# Shaping a nanobody against an archaeal MoaD family protein

A protein surface that mixes hydrophobic side chains with charged and polar ones sets a binder a double problem: covering the oily groups without stranding the polar ones away from water. The target here was such a surface, on a MoaD family protein from an unclassified Candidatus Bathyarchaeota archaeon, and the binder was a nanobody. All structures and binding effects described here were computed, not measured.

Target sequence, possibly one domain of the protein: MGEKDTLRVKVRYFTTLRELAGRAEEELVIKEGSTLADLIEEVASKYGKEAREYLYHRGKLERAYQAVYFLINGKNSKVLSGLKTRLRDGDVVAIIPPIGGGELEHGASSSPGKTAL

Starting nanobody: QVKLEESGGGLVQAGGSLRLSCAASGRTSSLIAVGWFRQTPGKERELVAAIGFIPDNTHYADSVKGRFTISRDNAKSTVYLQMNSLKPEDTAVYYCAAEGWDSAEVYWGPGTQVTVSS

Backbone model:
């Protein structure tokens, strides 16, 4: 088992993505050399079509990246290397969709759900 | 940790106005969103309004749109809820809640009573 081949990152979910994931945070194990874009794909693959729609606006990650905020250890990824930012072992990644969610584009109103923000 | 303290609640006539304040102290630089919830006896808390800091956006429940306005003062780490055209059905305990990027838990204030009389 190549422990040097993997990184452990903590992912924190907010707003609608927290509801879709069914948890506020988790630790993910990813390959050494992975970028923010790779982490986003791991999350999208794990939590299904609805999570993928929030993370890939109209099927395009670059457009979603303009609407969803990704903080790496509290720093906005846009002031780092953006989607190409390489992750390190022990990183904390916060995924923050807009309040009210991206589902507004599909004609649905905001759900009245029981939500802590 | 972040501590929240609501103020500005009280008794007001229908049609009147109140401004609630939610003052945050502690590690407030980590906050990403603040919201107002309200609860009447026998019912679950409901979201009234929320303001996101990242991105800076707002959201309102349908029942308060056009009457309530949420805003913030970054310098004072304070979020406001301006409540206009108040109705008896707005009577509730109003709670401030906050989320930070560095915690999985939501911070809650102790609540402030708003009572709207006819």
């Amino acid at each position: 088992m190549g422990e040097k081949d993997t990184l452990r990152v903590k992912v924190r979910y907010f707003t609608t993505l927290r509801e879709l994931a069914g948890r506020a945070e988790e630790e993910l194990v990813i390959k050494e050399g992975s970028t923010l874009a790779d982490l986003i794909e791991e999350v999208a693959s794990k939590y299904g079509k609805e999570a993928r729609e929030y993370l890939y606006h109209r099927g395009k990650l670059e457009r979603a990246y303009q609407a969803v905020y990704f903080l790496i250890n509290g720093k906005n990824s846009k002031v780092l290397s953006g989607l190409k930012t390489r992750l390190r072992d022990g990183d904390v990644v916060a995924i923050i969709p807009p309040i009210g969610g991206g589902e507004l584009e599909h004609g649905a109103s905001s759900s009245p759900g029981k939500t802590a923000l | 940790q972040v501590k929240l303290e609501e103020s500005g609640g009280g008794l007001v006539q229908a049609g009147g106005s109140l401004r609630l304040s939610c003052a945050a102290s502690g590690r407030t630089s980590s906050l990403i969103a603040v919201g107002w919830f309200r609860q009447t006896p026998g019912k679950e808390r409901e979201l009234v309004a929320a303001i996101g800091f990242i991105p800076d956006n707002t959201h309102y429940a349908d029942s308060v749109k056009g009457r309530f306005t949420i805003s913030r003062d970054n310098a004072k780490s304070t979020v406001y809820l301006q409540m206009n055209s108040l109705k008896p059905e707005d009577t509730a305990v109003y709670y401030c809640a906050a989320e930070g990027w560095d915690s999985a838990e939501v911070y809650w204030g102790p609540g402030t009573q708003v009572t709207v009389s006819s």

Residues are numbered sequentially along each chain, not by an antibody scheme. Mutations always belong to the binder, and each trial was made on and compared with the incumbent, the best design up to that point.

## Trial 1: Gly52Tyr and Ser103Ile

Binder Gly52, in CDR2, grazed target Ile99, while Ser103, in CDR3, lightly touched target Arg12 and Phe14. Once Gly52Tyr and Ser103Ile were introduced, the nanobody was predicted to be a weaker binder. It could not be placed reliably on the target. A tyrosine ring may not fit where glycine sat, but either mutation could have been responsible.

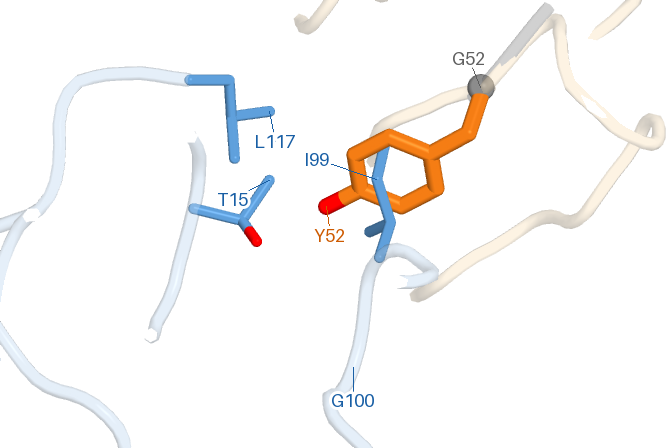
Gly52Tyr is overlaid on the earlier pose near target Ile99 and Gly100, with the old side chain gray, the new one orange and target residues blue. These views use one predicted model apiece and draw its polar contacts as dashes; the description keeps to bonds found in a majority of the models.

## Trial 2: Ile51Trp and Gly52Ser

Ile51 and Gly52, neighbors in CDR2, both made marginal contact with target Ile99. Together, Ile51Trp and Gly52Ser disfavored binding in the prediction, and no trustworthy binding mode emerged. Position 51 usually points into a nanobody's core, so tryptophan may have distorted the loop, though the serine could also have contributed.

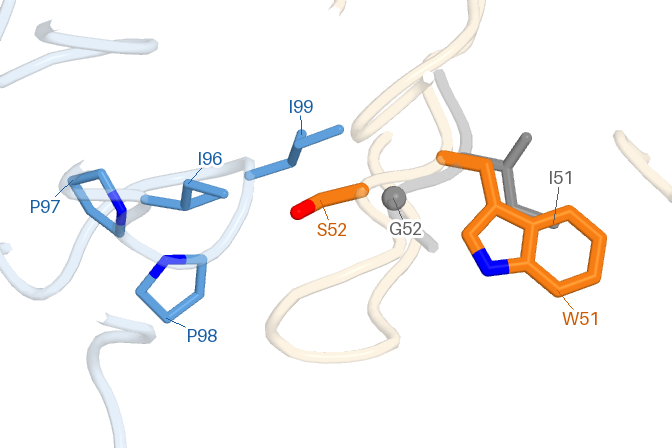
Ile51Trp and Gly52Ser are overlaid on the earlier pose beside target residues Ile96 to Ile99.

## Trial 3: Ala33Thr, Gly35Asp and Trp101Gln

In CDR1, Ala33 brushed target Ile99 and Gly35 brushed target Leu117. Trp101, in CDR3, lay against target Leu71, Asn73 and Gly74 and made a backbone hydrogen bond to target Arg12.

The combination of Ala33Thr, Gly35Asp and Trp101Gln was assessed as probably a worse binder, again with no dependable model of the complex. Losing the broad indole surface and placing a charge at a normally sheltered position were both plausible causes.

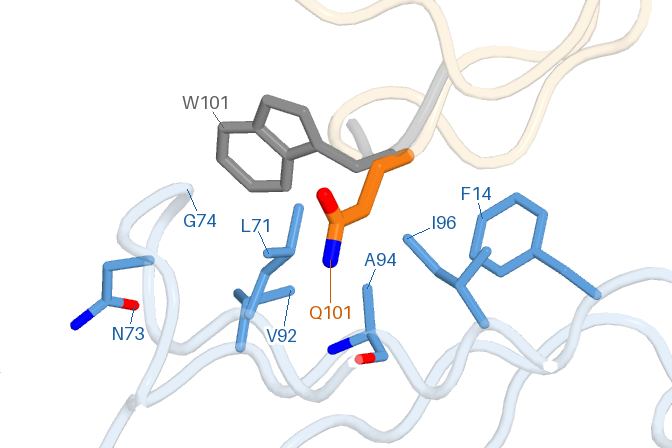
Trp101Gln is overlaid on the earlier pose among target Phe14, Leu71, Asn73, Gly74 and Val92.

## Trial 4: Ala33Ile and Gly100Ser

Binder Ala33 only just reached target Ile99, and binder Gly100, in CDR3, only just reached target Phe14. Bearing Ala33Ile and Gly100Ser, the nanobody was predicted to bind more strongly and became the incumbent.

Ile33 now rested against target Ile99, whereas Ser100 remained at the fringe of target Phe14. A larger hydrophobic side chain filling a gap was the likelier explanation, although neither mutation was tested alone.

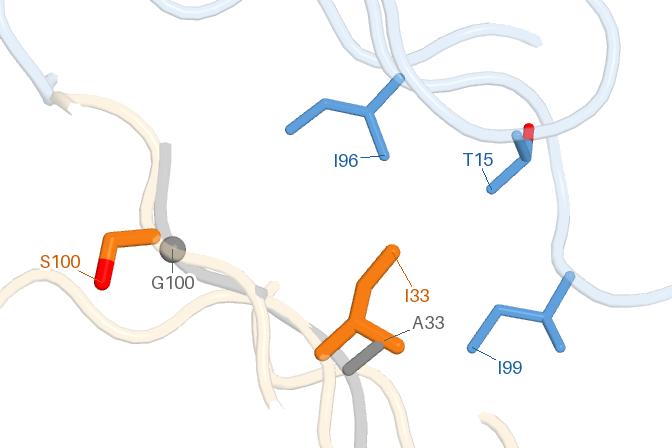
Ala33Ile and Gly100Ser are shown with target Thr15, Ile96 and Ile99.

## Trial 5: Gly52Ala, Glu99Leu and Val106Phe

Binder Gly52 skimmed target Ile99. In CDR3, binder Glu99 contacted target Phe14 and Leu117 and formed a salt bridge with target Arg18, which binder Val106 touched faintly. When the Gly52Ala, Glu99Leu and Val106Phe variant was compared with the incumbent, its predicted binding was better, and all three mutations were kept.

The nanobody settled into a different position. Ala52 met target Ile99, Leu99 met target Phe14 and Pro97, and Phe106 covered target Gly107 and Ala108. Binder Ile33 and framework Leu47 gained target Leu104, with Leu47 also reaching target Glu105. Contacts from binder Ile32, Phe37 and Ala50 to target Phe14, Leu117 and Ile99, respectively, were lost. Hydrophobic burial against the target helix carrying Leu104 apparently outweighed these losses and the salt bridge.

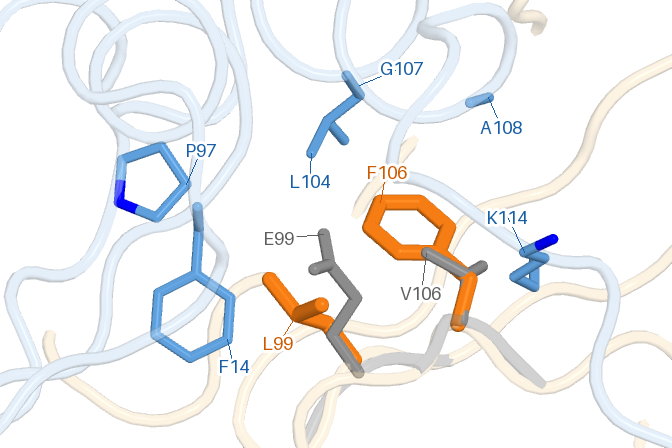
Glu99Leu and Val106Phe are shown near target Phe14, Pro97, Leu104, Gly107 and Ala108, with the old binder overlaid on the new pose.

## Trial 6: Ile54Met

Ile54, in CDR2, leaned on target Asn76. With Ile54Met in place, the nanobody was expected to bind neither more tightly nor more weakly, and isoleucine stayed. Methionine reached target Leu71 and made a backbone hydrogen bond to target Asn76, suggesting that one nonaromatic hydrophobic side chain could stand in for another here.

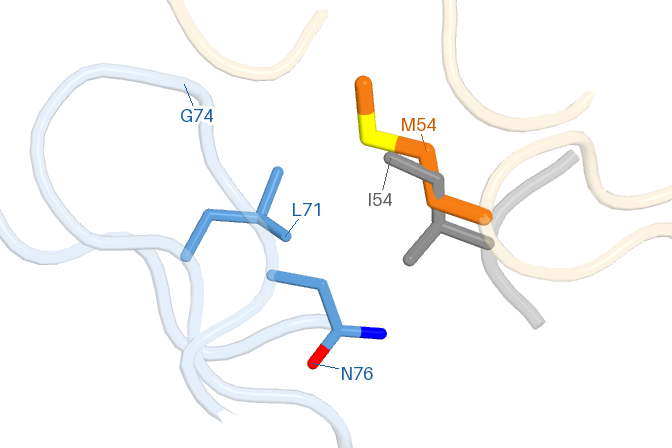
Ile54Met is shown beside target Leu71, Gly74 and Asn76.

## Trial 7: Pro55Tyr and Ala104Glu

Pro55, in CDR2, sat against target Tyr69, and binder Ala104, in CDR3, made a backbone hydrogen bond to target Arg18. Pro55Tyr with Ala104Glu had an unfavorable influence on computed binding.

Tyr55 contacted target Tyr69 and Lys78 and hydrogen-bonded to target Asn76. Glu104 kept the backbone bond and touched target Ala24, but brought its carboxylate close to target Glu25. Repulsion may have outweighed the added contacts, although the tyrosine could not be cleared of blame.

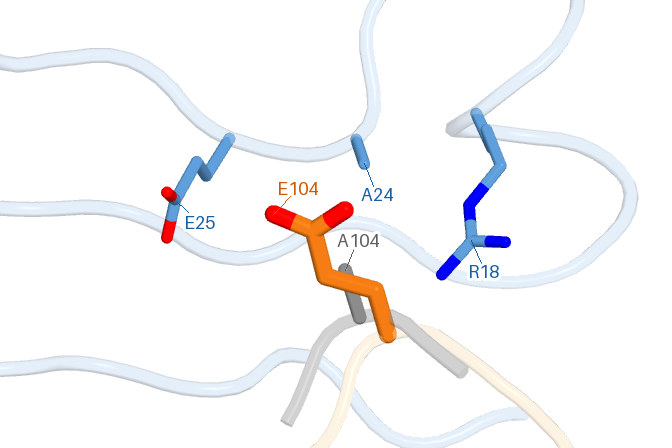
Ala104Glu is shown with target Arg18, Ala24 and Glu25.

## Trial 8: Pro55Asp and Asp102Arg

Binder Pro55 lay on target Tyr69, while Asp102, in CDR3, made a backbone hydrogen bond to target Arg12. The prediction marked Pro55Asp with Asp102Arg as a better binder, and the pair was carried forward.

Asp55 stayed against target Tyr69 and added a hydrogen bond to it. Binder Ala52 and Ile54 also gained that ring, and binder Ala104 gained target Ala24. Arg102 merely grazed target Arg12. Closer engagement of the tyrosine offered a plausible reason, but an effect of the charge reversal could not be excluded.

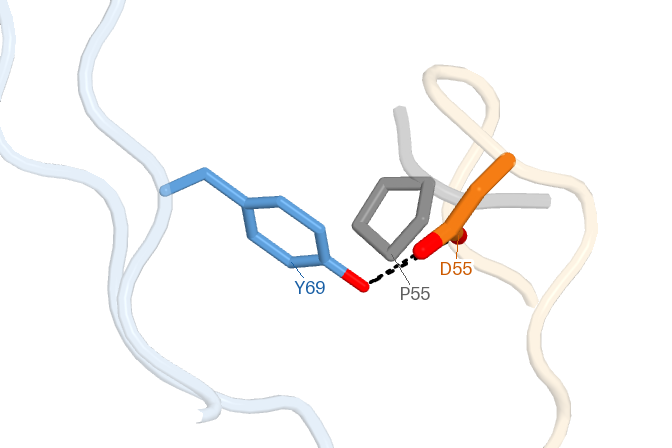
Pro55Asp is shown next to target Tyr69.

## Trial 9: Ser103Asp

Binder Ser103 had only a glancing contact with target Phe14. Carrying Ser103Asp, the nanobody was predicted to bind with essentially unchanged strength, so serine remained. Aspartate was equally peripheral and probably kept its charge in water.

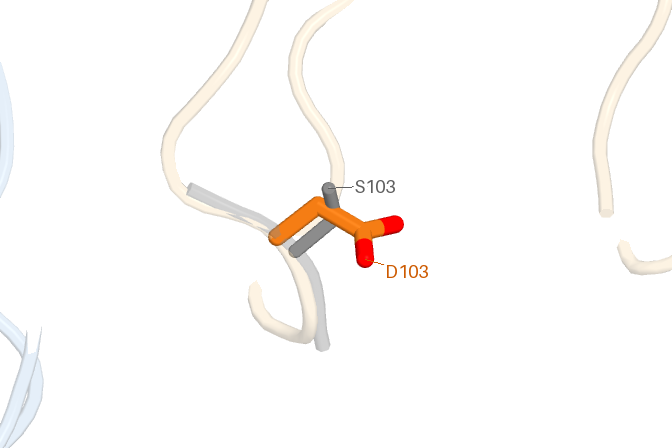
Ser103Asp is shown with no target residue close enough to be drawn.

## Trial 10: Ser29Asp

Ser29, in CDR1, had no persistent contact with the target. Set against the incumbent, the Ser29Asp variant was judged about equivalent in modelled binding and was not adopted. Aspartate found no partner either, as would be expected away from the interface.

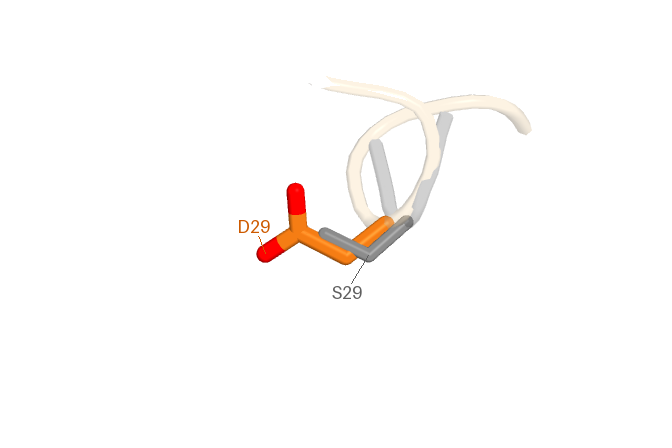
Ser29Asp is shown without any target residue in drawing range.

## Trial 11: Glu105Tyr and Phe106Val

Binder Glu105, in CDR3, formed a salt bridge with target Arg18, and Phe106 covered target Leu104, Gly107 and Ala108. Once Glu105Tyr and Phe106Val were introduced, predicted binding became much weaker.

Neither new residue held a lasting contact. Binder Ile33 lost target Ile99 and binder Leu99 lost target Pro97. New backbone bonds from binder Trp101 and Arg102 to target Arg12, and a contact between binder Ala50 and target Ile99, did not compensate. The salt bridge and ring had gone together, so their shares of the loss were unclear.

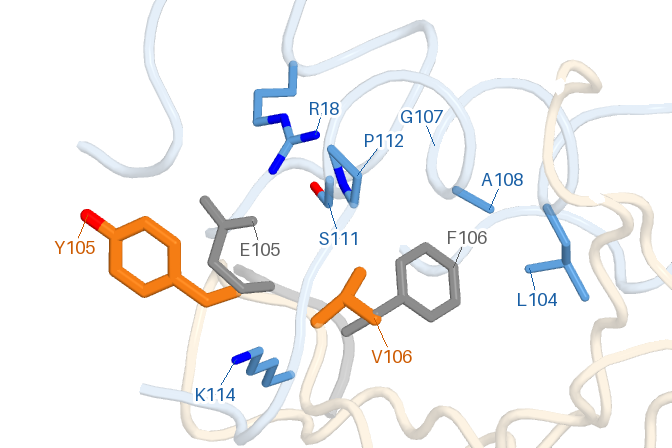
Glu105Tyr and Phe106Val are shown with target Arg18, Leu104, Gly107 and Ala108.

## Trial 12: Phe106Leu

Binder Phe106 spanned target Leu104, Gly107 and Ala108. On its own, Phe106Leu disfavored binding in the model.

Leucine retained only target Ala108, and the salt bridge from binder Glu105 to target Arg18 disappeared. Hydrophobicity alone seemed insufficient. Glycine and alanine leave a shallow patch on a helix, which a flat ring probably covered better than a branched chain.

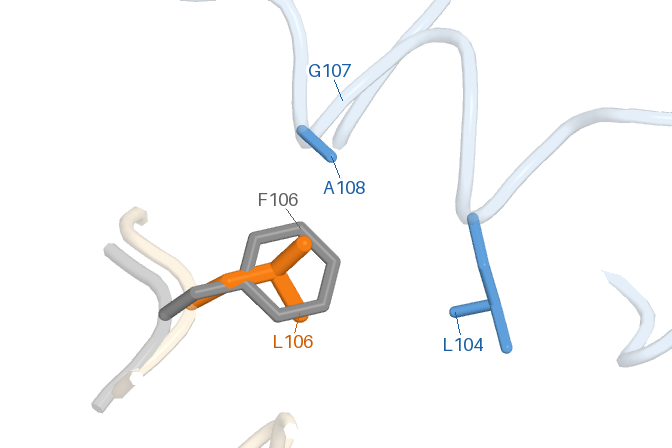
Phe106Leu is shown against target Leu104, Gly107 and Ala108.

## Trial 13: Ile54Phe

Binder Ile54 now nestled among target Tyr69, Leu71 and Asn76. Ile54Phe was rated as probably a worse binder. The ring kept target Tyr69 and Asn76 but missed Leu71, and binder Asp55 no longer lay against Tyr69. This space apparently accommodated isoleucine or flexible methionine more readily than a rigid ring.

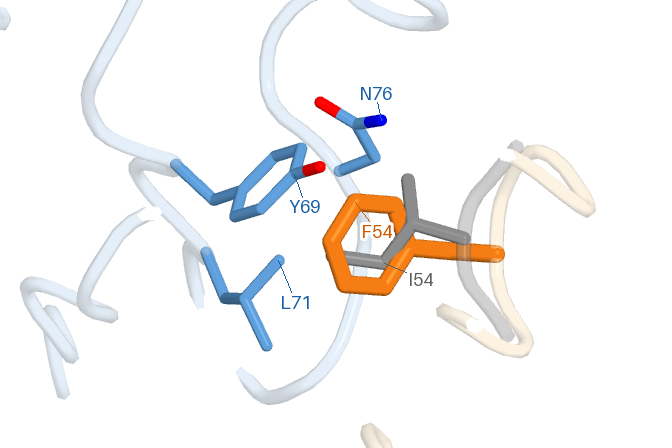
Ile54Phe is shown among target Tyr69, Leu71 and Asn76.

## Trial 14: Ile32Val

Ile32, in CDR1, pressed against target Ile96. Bearing Ile32Val, the nanobody was predicted to bind more strongly and replaced the incumbent. Valine touched the same target residue, so the contacts did not explain the gain. Removing one carbon may have eased a tight fit.

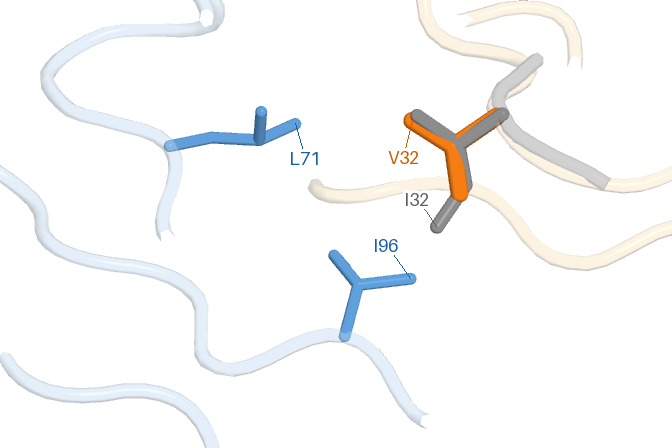
Ile32Val is shown near target Leu71 and Ile96.

## Trial 15: Asp55Tyr and Phe106Ile

Binder Asp55 touched and hydrogen-bonded to target Tyr69, and Phe106 lay across target Leu104, Gly107 and Ala108. Compared with the incumbent, the Asp55Tyr and Phe106Ile variant was judged far worse in predicted binding.

The nanobody moved on the target. Tyr55 still touched target Tyr69 but hydrogen-bonded to target Asn76 and Lys78 instead. Ile106 went to target Ala116 and Leu117, with binder Phe37 and Leu99 also reaching Leu117. Binder Ile33 and Phe37 released target Leu104, and binder Ala104 no longer lay against target Arg18. The drift toward the starting contacts suggested that Phe106 helped hold the helix, though Tyr55 may have shared the cost.

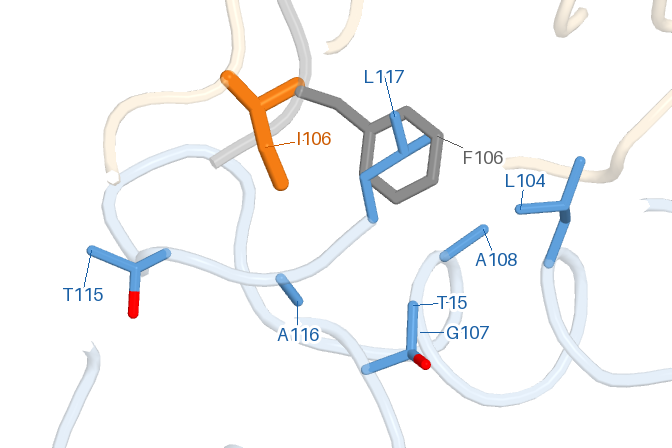
Phe106Ile is shown with target Leu104, Gly107, Ala108, Ala116 and Leu117.

## Trial 16: Leu31Ile and Glu105Arg

Leu31, in CDR1, made no regular target contact, while binder Glu105 paired with target Arg18. After Leu31Ile and Glu105Arg were introduced, computed binding was neither tighter nor weaker, and the incumbent stood. Ile31 stayed clear of the target. Arg105 gave up the salt bridge and brushed target Ser111 and Gly113, hinting that the ion pair was dispensable.

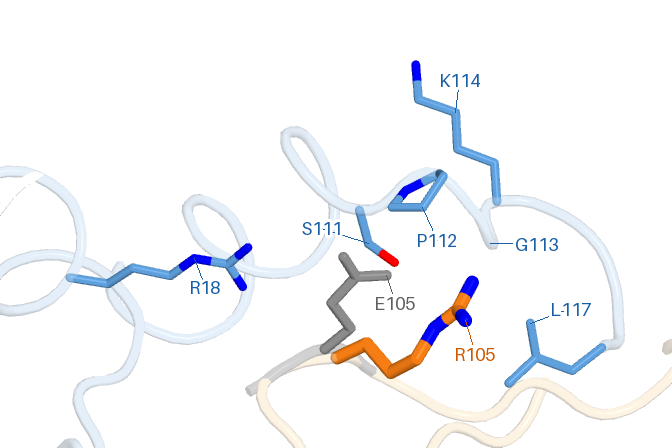
Glu105Arg is shown with target Arg18, Ser111 and Gly113.

## Trial 17: Glu105Arg

Here binder Glu105, the partner of target Arg18, was changed alone. Glu105Arg had a roughly neutral influence on predicted binding and was not kept.

Arginine lightly touched target Ser111, Pro112 and Gly113. An exposed salt bridge often yields little, because both charges are already well solvated. This result also made the missing ring the likelier cause of the losses in trials 11 and 12.

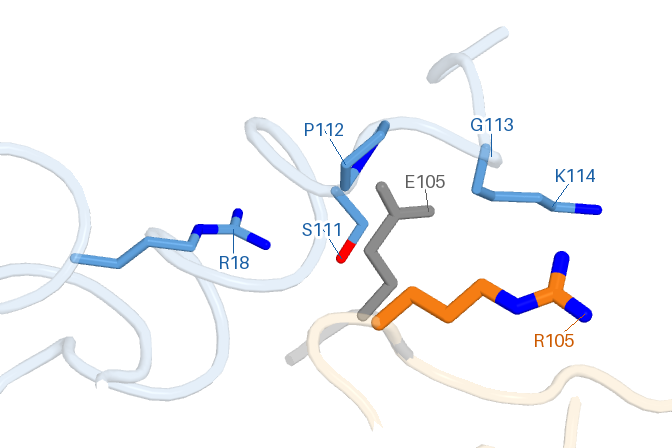
Glu105Arg is shown near target Arg18, Ser111, Pro112 and Gly113.

## Trial 18: Val32Ile, Ala50Pro and Ile54Gln

Binder Val32 contacted target Ile96, Ala50 in CDR2 skimmed target Ile99 and Leu104, and Ile54 met target Tyr69, Leu71 and Asn76. The variant with Val32Ile, Ala50Pro and Ile54Gln was assessed as probably a much worse binder.

Ile32 kept target Ile96 and Pro50 drew closer to target Ile99 and Leu104, but Gln54 retained only target Leu71. Binder Ile33 lost target Ile96, and binder Phe37 lost target Leu104. Besides the reversal of a favorable mutation at position 32, proline may have strained its strand, and polar glutamine probably suited its hydrophobic neighbors poorly.

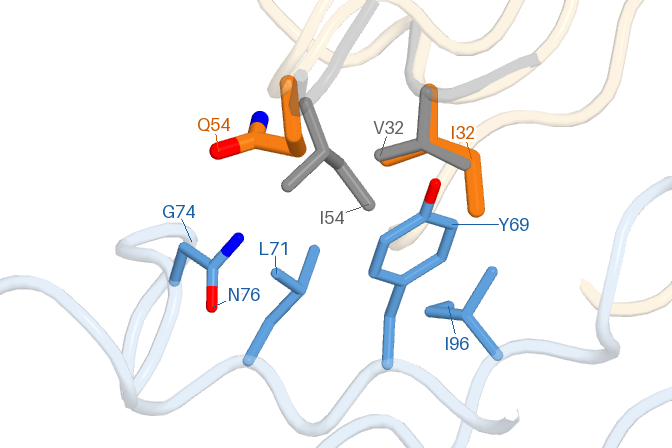
Val32Ile and Ile54Gln are shown with target Tyr69, Leu71, Asn76 and Ile96.

## Trial 19: Thr58Lys and Leu99Glu

Thr58, in CDR2, grazed target Ile99, and binder Leu99 rested on target Phe14 and Pro97. Bearing Thr58Lys and Leu99Glu, the nanobody was predicted to bind far less strongly.

Lys58 had no stable partner. Glu99 recovered its original contacts with target Phe14 and Leu117 and its salt bridge with target Arg18. The nanobody changed position, regaining backbone bonds to target Arg12, but binder Ile33, Phe37 and Leu47 lost their hold on target Leu104 and Glu105. Glutamate probably favored the earlier arrangement, although the lysine's effect was not isolated.

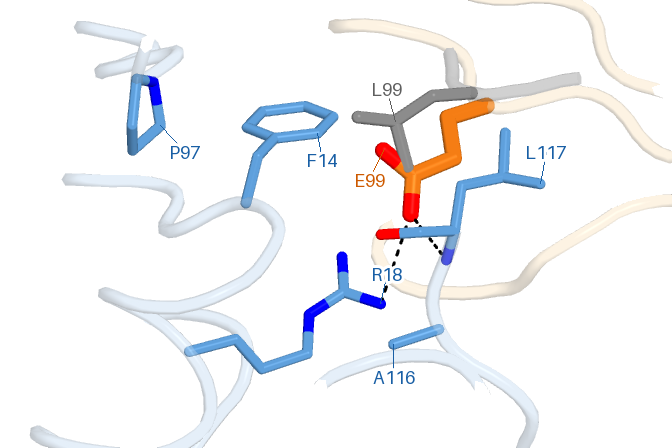
Leu99Glu is shown with target Phe14, Arg18, Pro97 and Leu117.

## What the target wants from a binder

The best design came from trial 14 and carried Ile32Val, Ala33Ile, Gly52Ala, Pro55Asp, Glu99Leu, Gly100Ser, Asp102Arg and Val106Phe. Its interface was modelled with confidence, and its predicted binding was far better than that of the starting nanobody.

Final nanobody: QVKLEESGGGLVQAGGSLRLSCAASGRTSSLVIVGWFRQTPGKERELVAAIAFIDDNTHYADSVKGRFTISRDNAKSTVYLQMNSLKPEDTAVYYCAALSWRSAEFYWGPGTQVTVSS

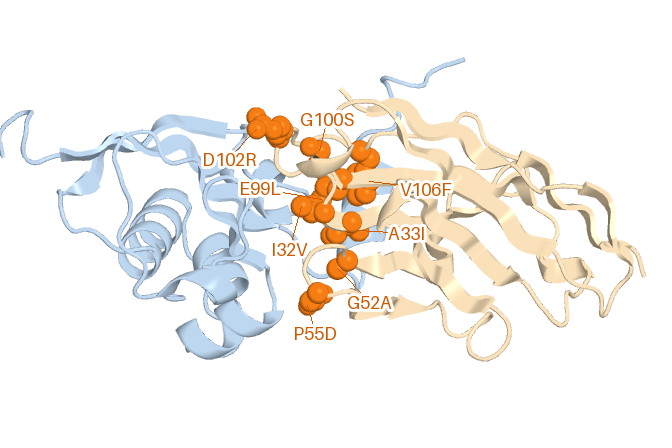
The final complex is shown with the target pale blue, the binder pale orange and the side chains that differ from the start as orange spheres.

The predictions favored a largely hydrophobic interface with closely matched side chains. The target helix bearing Leu104, Gly107 and Ala108 was best served by an aromatic ring at binder position 106, supported by framework Phe37, Leu47 and Trp108. Binder Ile33 bridged target Ile96, Ile99 and Leu104, and binder Leu99 covered target Phe14 and Pro97. Valine was preferred to isoleucine at binder position 32, and binder Trp101 lay over target Leu71, Asn73, Gly74 and Val92, though it was never changed alone.

Around target Tyr69, the favored designs had a small alanine at binder position 52, isoleucine or methionine at 54 and a hydrogen-bonding aspartate at 55. Binder positions 29, 103 and 105 tolerated the charge changes tried without a predicted gain.

The predictions most clearly disfavored leucine in place of the ring at binder position 106 and a ring at 54. On the weaker evidence of combined mutations, they also argued against valine or isoleucine at 106, tyrosine at 52 or 55, proline at 50, glutamate at 99 and an acid at 104 beside target Glu25. Overall, they rewarded covering the target's hydrophobic surface more than pairing charges with its Arg18.